User: What surface does this minibinder cover on its target, a STAS domain-containing protein from Streptomyces?

Target: MLLVVRGHADQAAMDVLSDVIWQHTAGYRPTVLVDLRDVESIDRRALDPLLHAALRLYTSGGNIGLIAPSEPVRDVVARTGTAPLLPAYDDADCALKDLAERSPAHRR

Starting binder: SELKKILDALVEKAKHMTEEEKIEALHLPQILFQYFSDLYKELQAADKSEQVEADLAEVQQYLDELQDAMEAIINS

A model of the two together, with the target as the first chain:
């Protein structure tokens, strides 16, 4: 699943994104990629819904990754220490390769 | 809360985890605990308002839920 966010990312916008993730993760161990290259500004609490979704995905054996996060997004993730829940990649191919190796099914 | 539902699911799964799996499972809520702890401090430093007081209460609830879940995983 690939989702794209542009412009200003506030908590309400990311709540909508989180709801879309909930609706589309009925599959077994879904991989969710969020492209954030065109995010021009981000509120600190915009991470709240994304982190909730990340924890849910990891608990159910799924994965989430950020694609090409812009400087404002990289800043907030770094200063909040949340990178381990929100791994970042330059592109989707790198993300899919790395996230497949982290999957519990792959390790077994 | 939505977070509580997620945490309850994690705690239930932890009952069937090895000790190594529990250690890894604890890492994720610890990151969230630090995230909301830092947010709590930011909100305490903000000018008081009804919104700030509501946010403080919400974040305190998340911190309590995270701590309870981590303790439950450790003790499972």
């Amino acid at each position: 699943m690939l989702l794209v966010v542009r412009g200003h990312a506030d908590q309400a916008a990311m709540d909508v994104l989180s709801d879309v993730i909930w609706q589309h993760t009925a599959g077994y161990r879904p991989t969710v990629l969020v492209d954030l290259r065109d995010v021009e500004s981000i509120d600190r609490r915009a991470l709240d819904p994304l982190l909730h979704a990340a924890l849910r995905l990891y608990t159910s054996g799924g994965n989430i990754g950020l694609i090409a996060p812009s400087e404002p997004v990289r800043d907030v993730v770094a200063r909040t220490g949340t990178a381990p829940l929100l791994p970042a990649y330059d592109d989707a191919d790198c993300a899919l390769k790395d996230l497949a190796e982290r999957s519990p099914a792959h390790r077994r | 809360s939505e977070l509580k539902k997620i945490l309850d699911a994690l705690v239930e799964k932890a009952k069937h985890m090895t000790e190594e799996e529990k250690i890894e499972a604890l890492h994720l809520p610890q990151i969230l605990f630090q995230y909301f702890s830092d947010l709590y401090k930011e909100l305490q430093a903000a000018d008081k308002s009804e919104q700030v007081e509501a946010d403080l209460a919400e974040v305190q609830q998340y911190l309590d839920e995270l701590q309870d879940a981590m303790e439950a995983i450790i003790n499972s």

Advisor: It covers a largely helical face. The binder's second helix lies across target L47, L51, L55, T82 and L85, its first reaches H52, R56 and T59, and its third approaches R45. All structures and binding effects here are computed, not measured, and may be mistaken.

User: The first step is L39V, in the binder's second helix. What does it do?

Advisor: L39 rests against target R44 and R45. Predicted binding is essentially unchanged, and leucine stays. Valine reaches only R45, and binder Y35 loses some contact with R44, but binder D38 gains a salt bridge to R44, which may compensate.

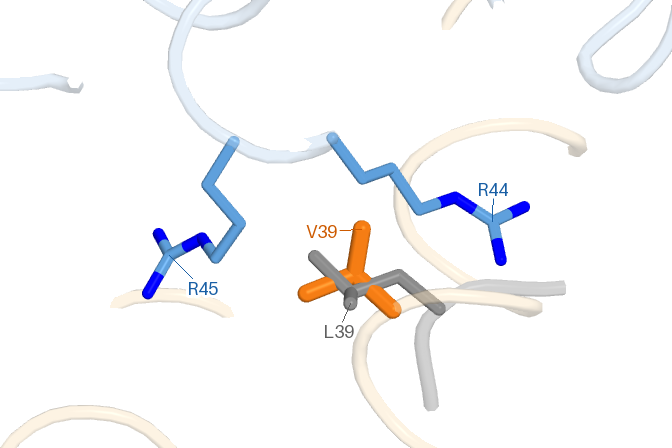
L39V near target R44 and R45, with the old side chain gray, the new one orange and target residues blue. Only one of the repeated predictions is pictured each time, with dashes for its possible hydrogen bonds; the description keeps to bonds found in a majority of the models.

User: What about H27Y, in the same helix?

Advisor: H27 has no stable contact with the target. The substitution is predicted to boost binding and joins the best design so far. Tyrosine meets target P84, as binder L28 now does too. An aromatic ring against proline plausibly outweighs the contacts lost between binder K13 and target T59, and between L28 and target L55.

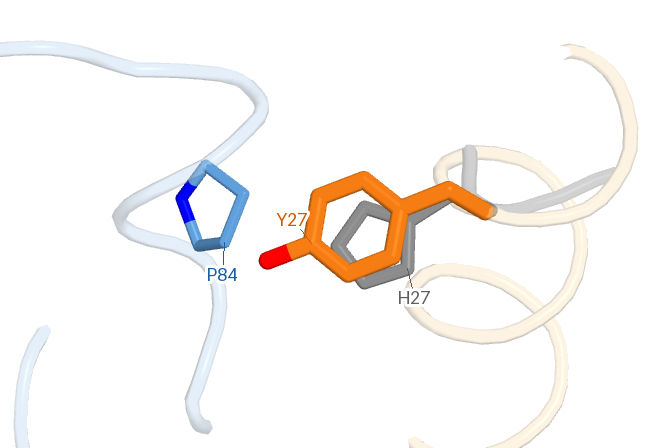
H27Y beside target P84.

User: And L39V with Y27 in place?

Advisor: L39 still touches target R44 and R45. This time the variant is a poorer predicted binder, so leucine remains. Valine again loses R44, and no new salt bridge appears, which may explain the difference.

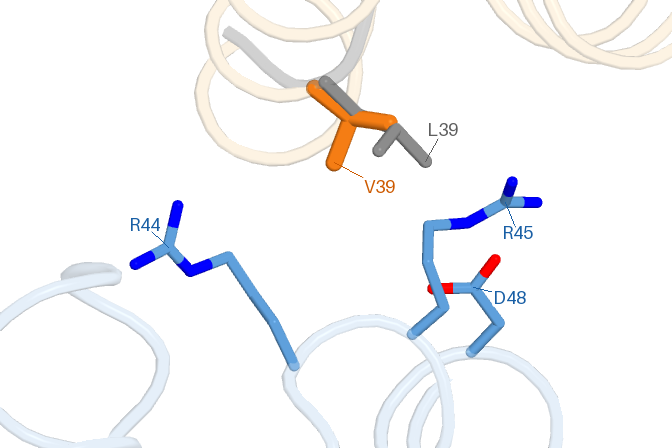
L39V with target R44, R45 and D48.

User: How does L39E fare?

Advisor: Replacing the leucine that lies along both target arginines is computed to be unfavorable and is not kept. Glutamate forms a salt bridge with R45, and binder Y35 gains a backbone hydrogen bond to R44. However, glutamate loses the leucine's contact with R44 and sits near target D48, where repulsion probably adds to the cost.

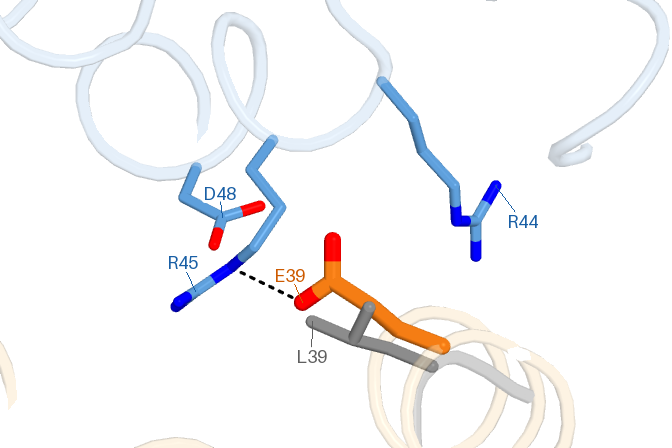
L39E with target R44, R45 and D48.

User: What happens with Y35F, also in the second helix?

Advisor: Y35 nestles among target L47, D48, L51, T80 and T82, hydrogen bonding to D48 and the backbone of R44. The substitution is predicted to diminish binding sharply and is dropped. The binder sits differently, with phenylalanine against target L55, R56 and T59. Only the hydroxyl is removed, so its hydrogen bonding likely helps position the binder.

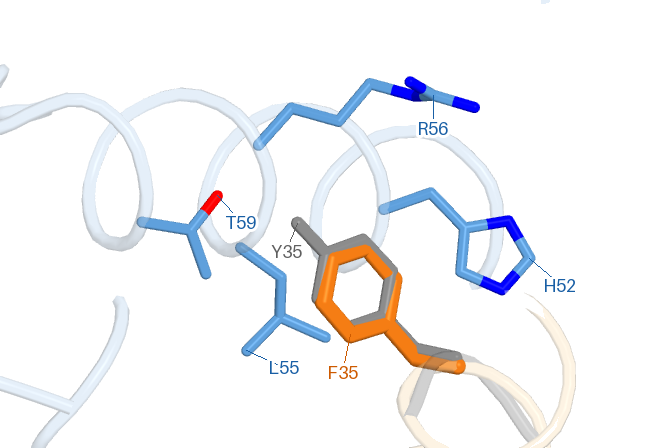
Y35F with target H52, L55, R56 and T59, the old binder overlaid on the new pose.

User: And I31L, a turn earlier in that helix?

Advisor: I31 touches target T82, P84 and L85. The leucine variant is a poorer predicted binder and is set aside. It touches the same residues, but binder L28 loses P84. Isoleucine's branching may fit this patch better.

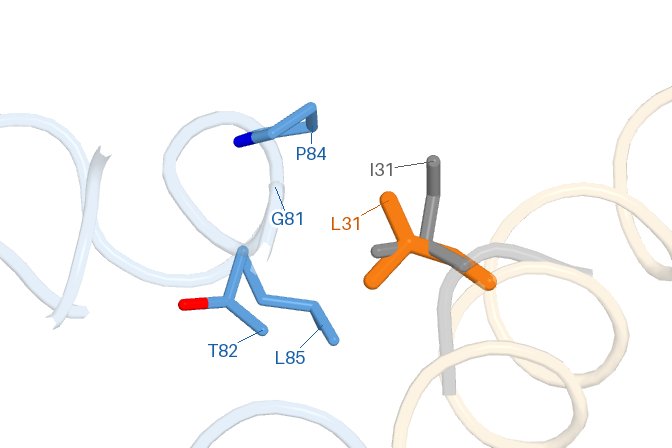
I31L with target G81, T82, P84 and L85.

User: In the first helix, what does I6R do?

Advisor: I6 leans on target L55 and R56. Arginine is computed to be strongly unfavorable, so isoleucine stays. No reliable binding arrangement emerges. A long, positive side chain probably suits neither the nonpolar L55 nor the positive R56.

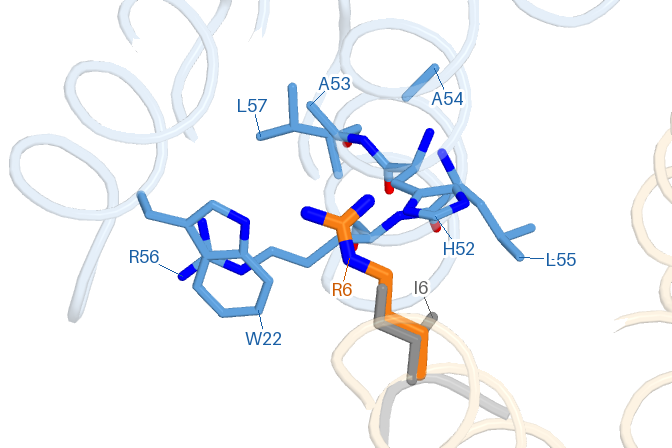
I6R overlaid on the earlier design's pose, with target W22 and H52 through L57.

User: What about E58N, in the third helix?

Advisor: Binder E58 forms a salt bridge with target R45. The substitution is predicted to diminish binding greatly and is discarded. The binder shifts, and asparagine makes no lasting target contact. Losing the charge pair likely removes an anchor.

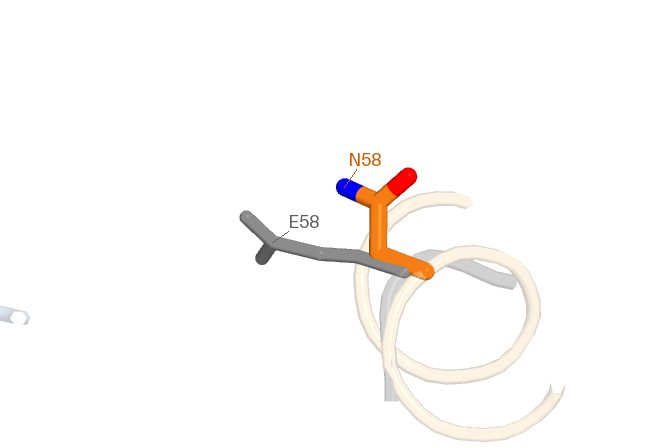
E58N with the old binder overlaid on the new pose and no target residue near enough to draw.

User: How does Y35E turn out?

Advisor: Y35 supplies a ring beside target L47 and L51 and hydrogen bonds to R44 and D48. The variant is a far poorer predicted binder and is not kept. Its placement on the target is uncertain. Glutamate lacks the ring and would bring negative charge close to D48, both plausible penalties.

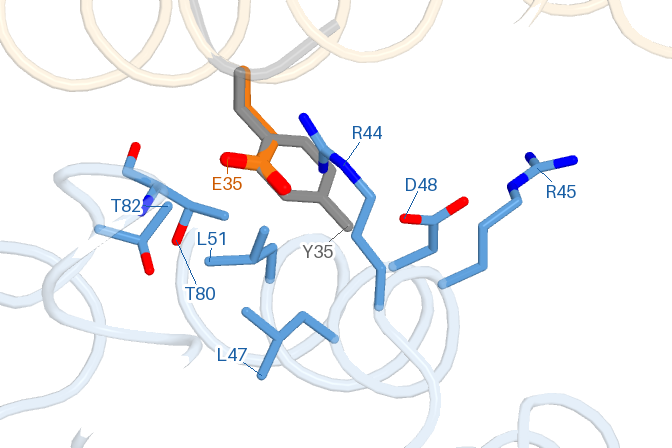
Y35E overlaid on the earlier design's pose, with target R44, R45, L47, D48, L51, T80 and T82.

User: And Y35M?

Advisor: This replaces the same tyrosine, with its nonpolar contacts and hydrogen bonds. It is computed to be strongly unfavorable, and Y35 stays. The binder repositions, putting methionine against target L51, H52 and L55. Together, the substitutions here suggest that nonpolar bulk or polarity alone cannot replace a ring bearing a hydroxyl.

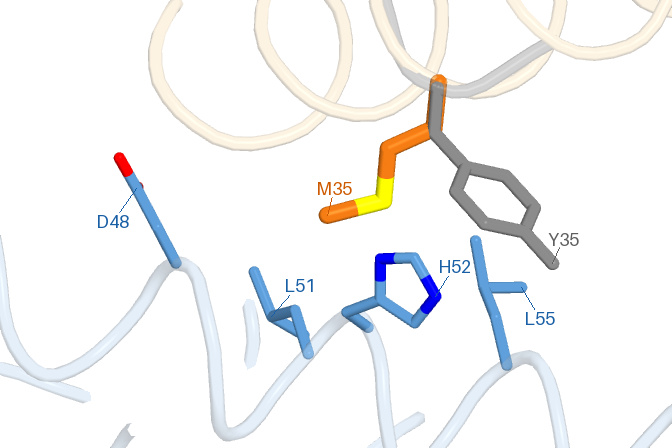
Y35M with target D48, L51, H52 and L55, the old binder overlaid on the new pose.

User: What does I6M do?

Advisor: It replaces the isoleucine against target L55 and R56. Methionine is predicted to diminish binding greatly and is dropped. It keeps both contacts and adds target H52, while binder L28 loses target P84 and binder F36 loses target D48. These changes hardly explain so large an effect, though both substitutions here suggest a preference for a compact, branched side chain.

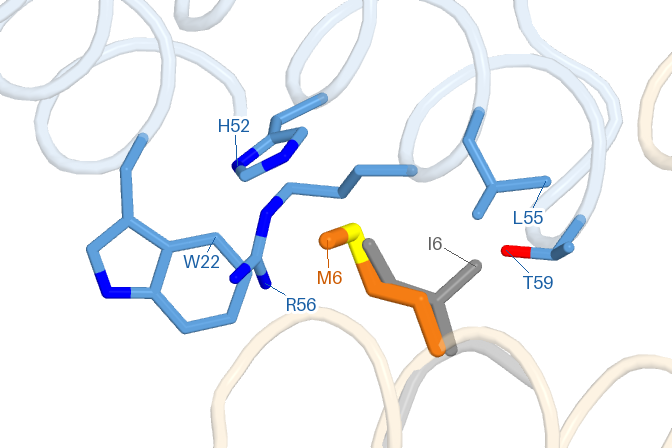
I6M with target W22, H52, L55, R56 and T59.

User: And L28K, in the second helix?

Advisor: L28 contacts target Y58, P84 and L85. The substitution is computed to be roughly neutral, and leucine stays. Lysine loses P84 but retains Y58 and L85, perhaps because its hydrocarbon stem can stand in for leucine.

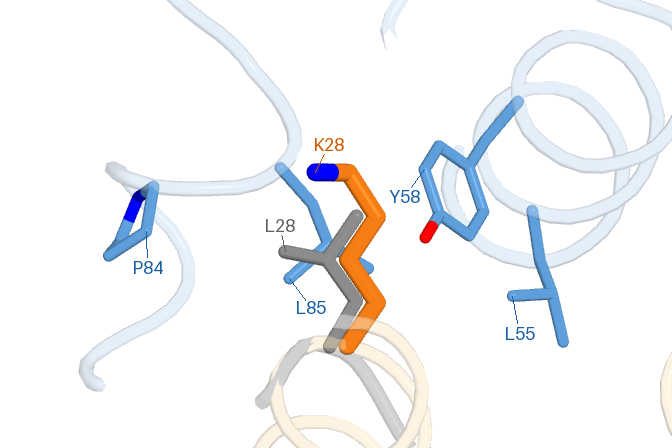
L28K with target L55, Y58, P84 and L85.

User: What about D55S, in the third helix?

Advisor: Binder D55 makes a salt bridge with target R45. The variant is a much poorer predicted binder and is discarded. The binder lies differently, and serine has no persistent target contact. As with binder E58, negative charge facing R45 seems to help hold the arrangement.

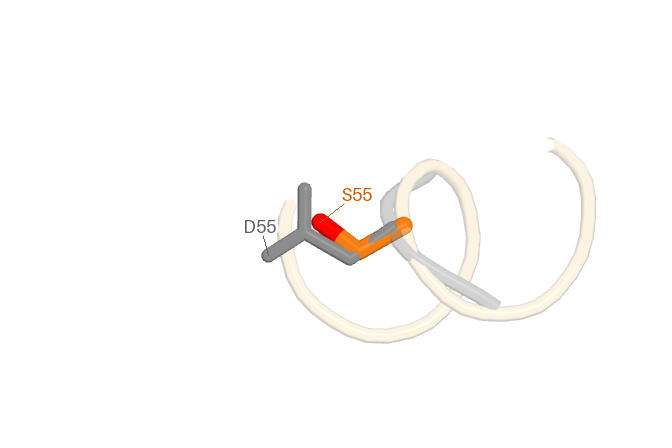
D55S with the old binder overlaid on the new pose and no target residue near enough to draw.

User: How does I31F fare?

Advisor: I31 sits against target T82, P84 and L85. Phenylalanine is computed to be unfavorable and is not kept. The binder moves, bringing the ring to target D48, L51, H52 and L55. As with leucine, shape seems to matter: the ring may be too bulky for the original spot.

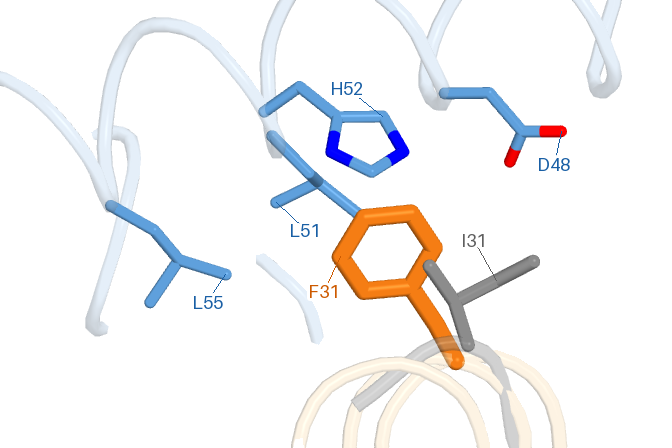
I31F with target D48, L51, H52 and L55, the old binder overlaid on the new pose.

User: What happens with P29L, in the second helix?

Advisor: P29 makes no consistent target contact. The substitution is predicted to boost binding and joins Y27 in the best design so far. Leucine reaches target L55. Binder L10 and E24 gain contact with target Y58, E24 through a hydrogen bond, and K13 regains its side-on contact with target T59. Binder F36 loses target D48, and E42 no longer rests against target R44. The added nonpolar contact probably helps, and replacing proline may also steady the helix.

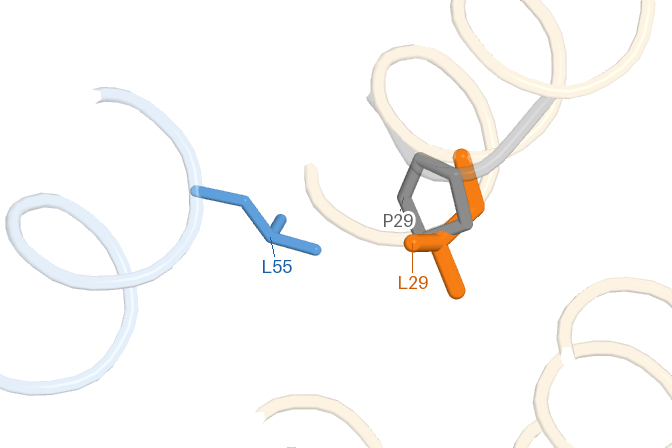
P29L beside target L55.

User: And L32M, a turn further along?

Advisor: L32 lies against target L51, L55 and L85. Predicted binding is about the same, so leucine stays. Methionine touches the same residues, suggesting that either nonpolar side chain can fill this space.

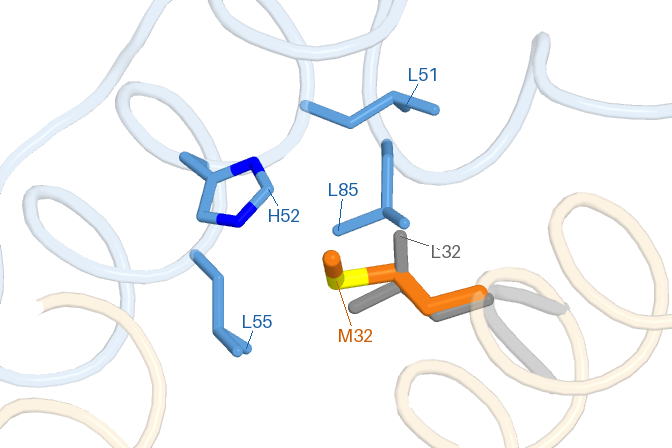
L32M with target L51, H52, L55 and L85.

User: Which design is best overall?

Advisor: The one carrying H27Y and P29L is a far better predicted binder than the start, with a confidently modelled interface.

Final binder: SELKKILDALVEKAKHMTEEEKIEALYLLQILFQYFSDLYKELQAADKSEQVEADLAEVQQYLDELQDAMEAIINS

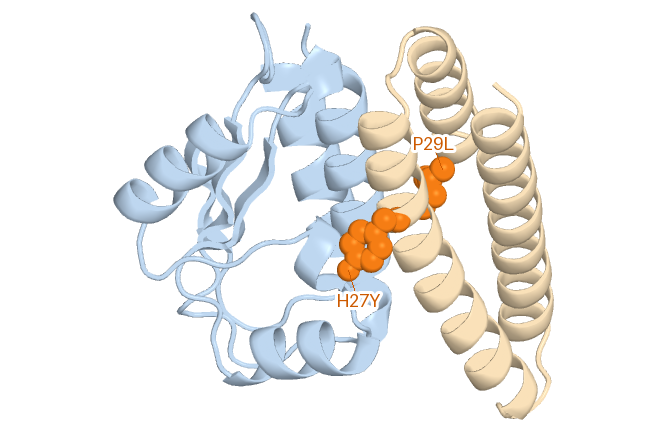
The final complex, with the target pale blue, the binder pale orange and the side chains that differ from the start as orange spheres.

User: What does this target want from a binder?

Advisor: The predictions favor a tyrosine at binder position 35, set among target L47, L51, T80 and T82 and hydrogen bonded to R44 and D48. They also favor acidic residues at binder 55 and 58, facing target R45.

Around these, the predictions favor isoleucine at binder 6 against target L55 and R56, isoleucine at 31 against T82, P84 and L85, and leucine at 39 along R44 and R45. Tyrosine at 27 and leucine at 29 extend the contact to target P84 and L55. Binder 28 tolerates lysine, and 32 tolerates methionine.

They argue against removing the hydroxyl or ring of Y35, neutralizing binder D55 or E58, placing an acid near target D48, or putting long, flexible side chains at binder 6. Even a similar nonpolar residue can be a poorer predicted fit at binder 31 or 39.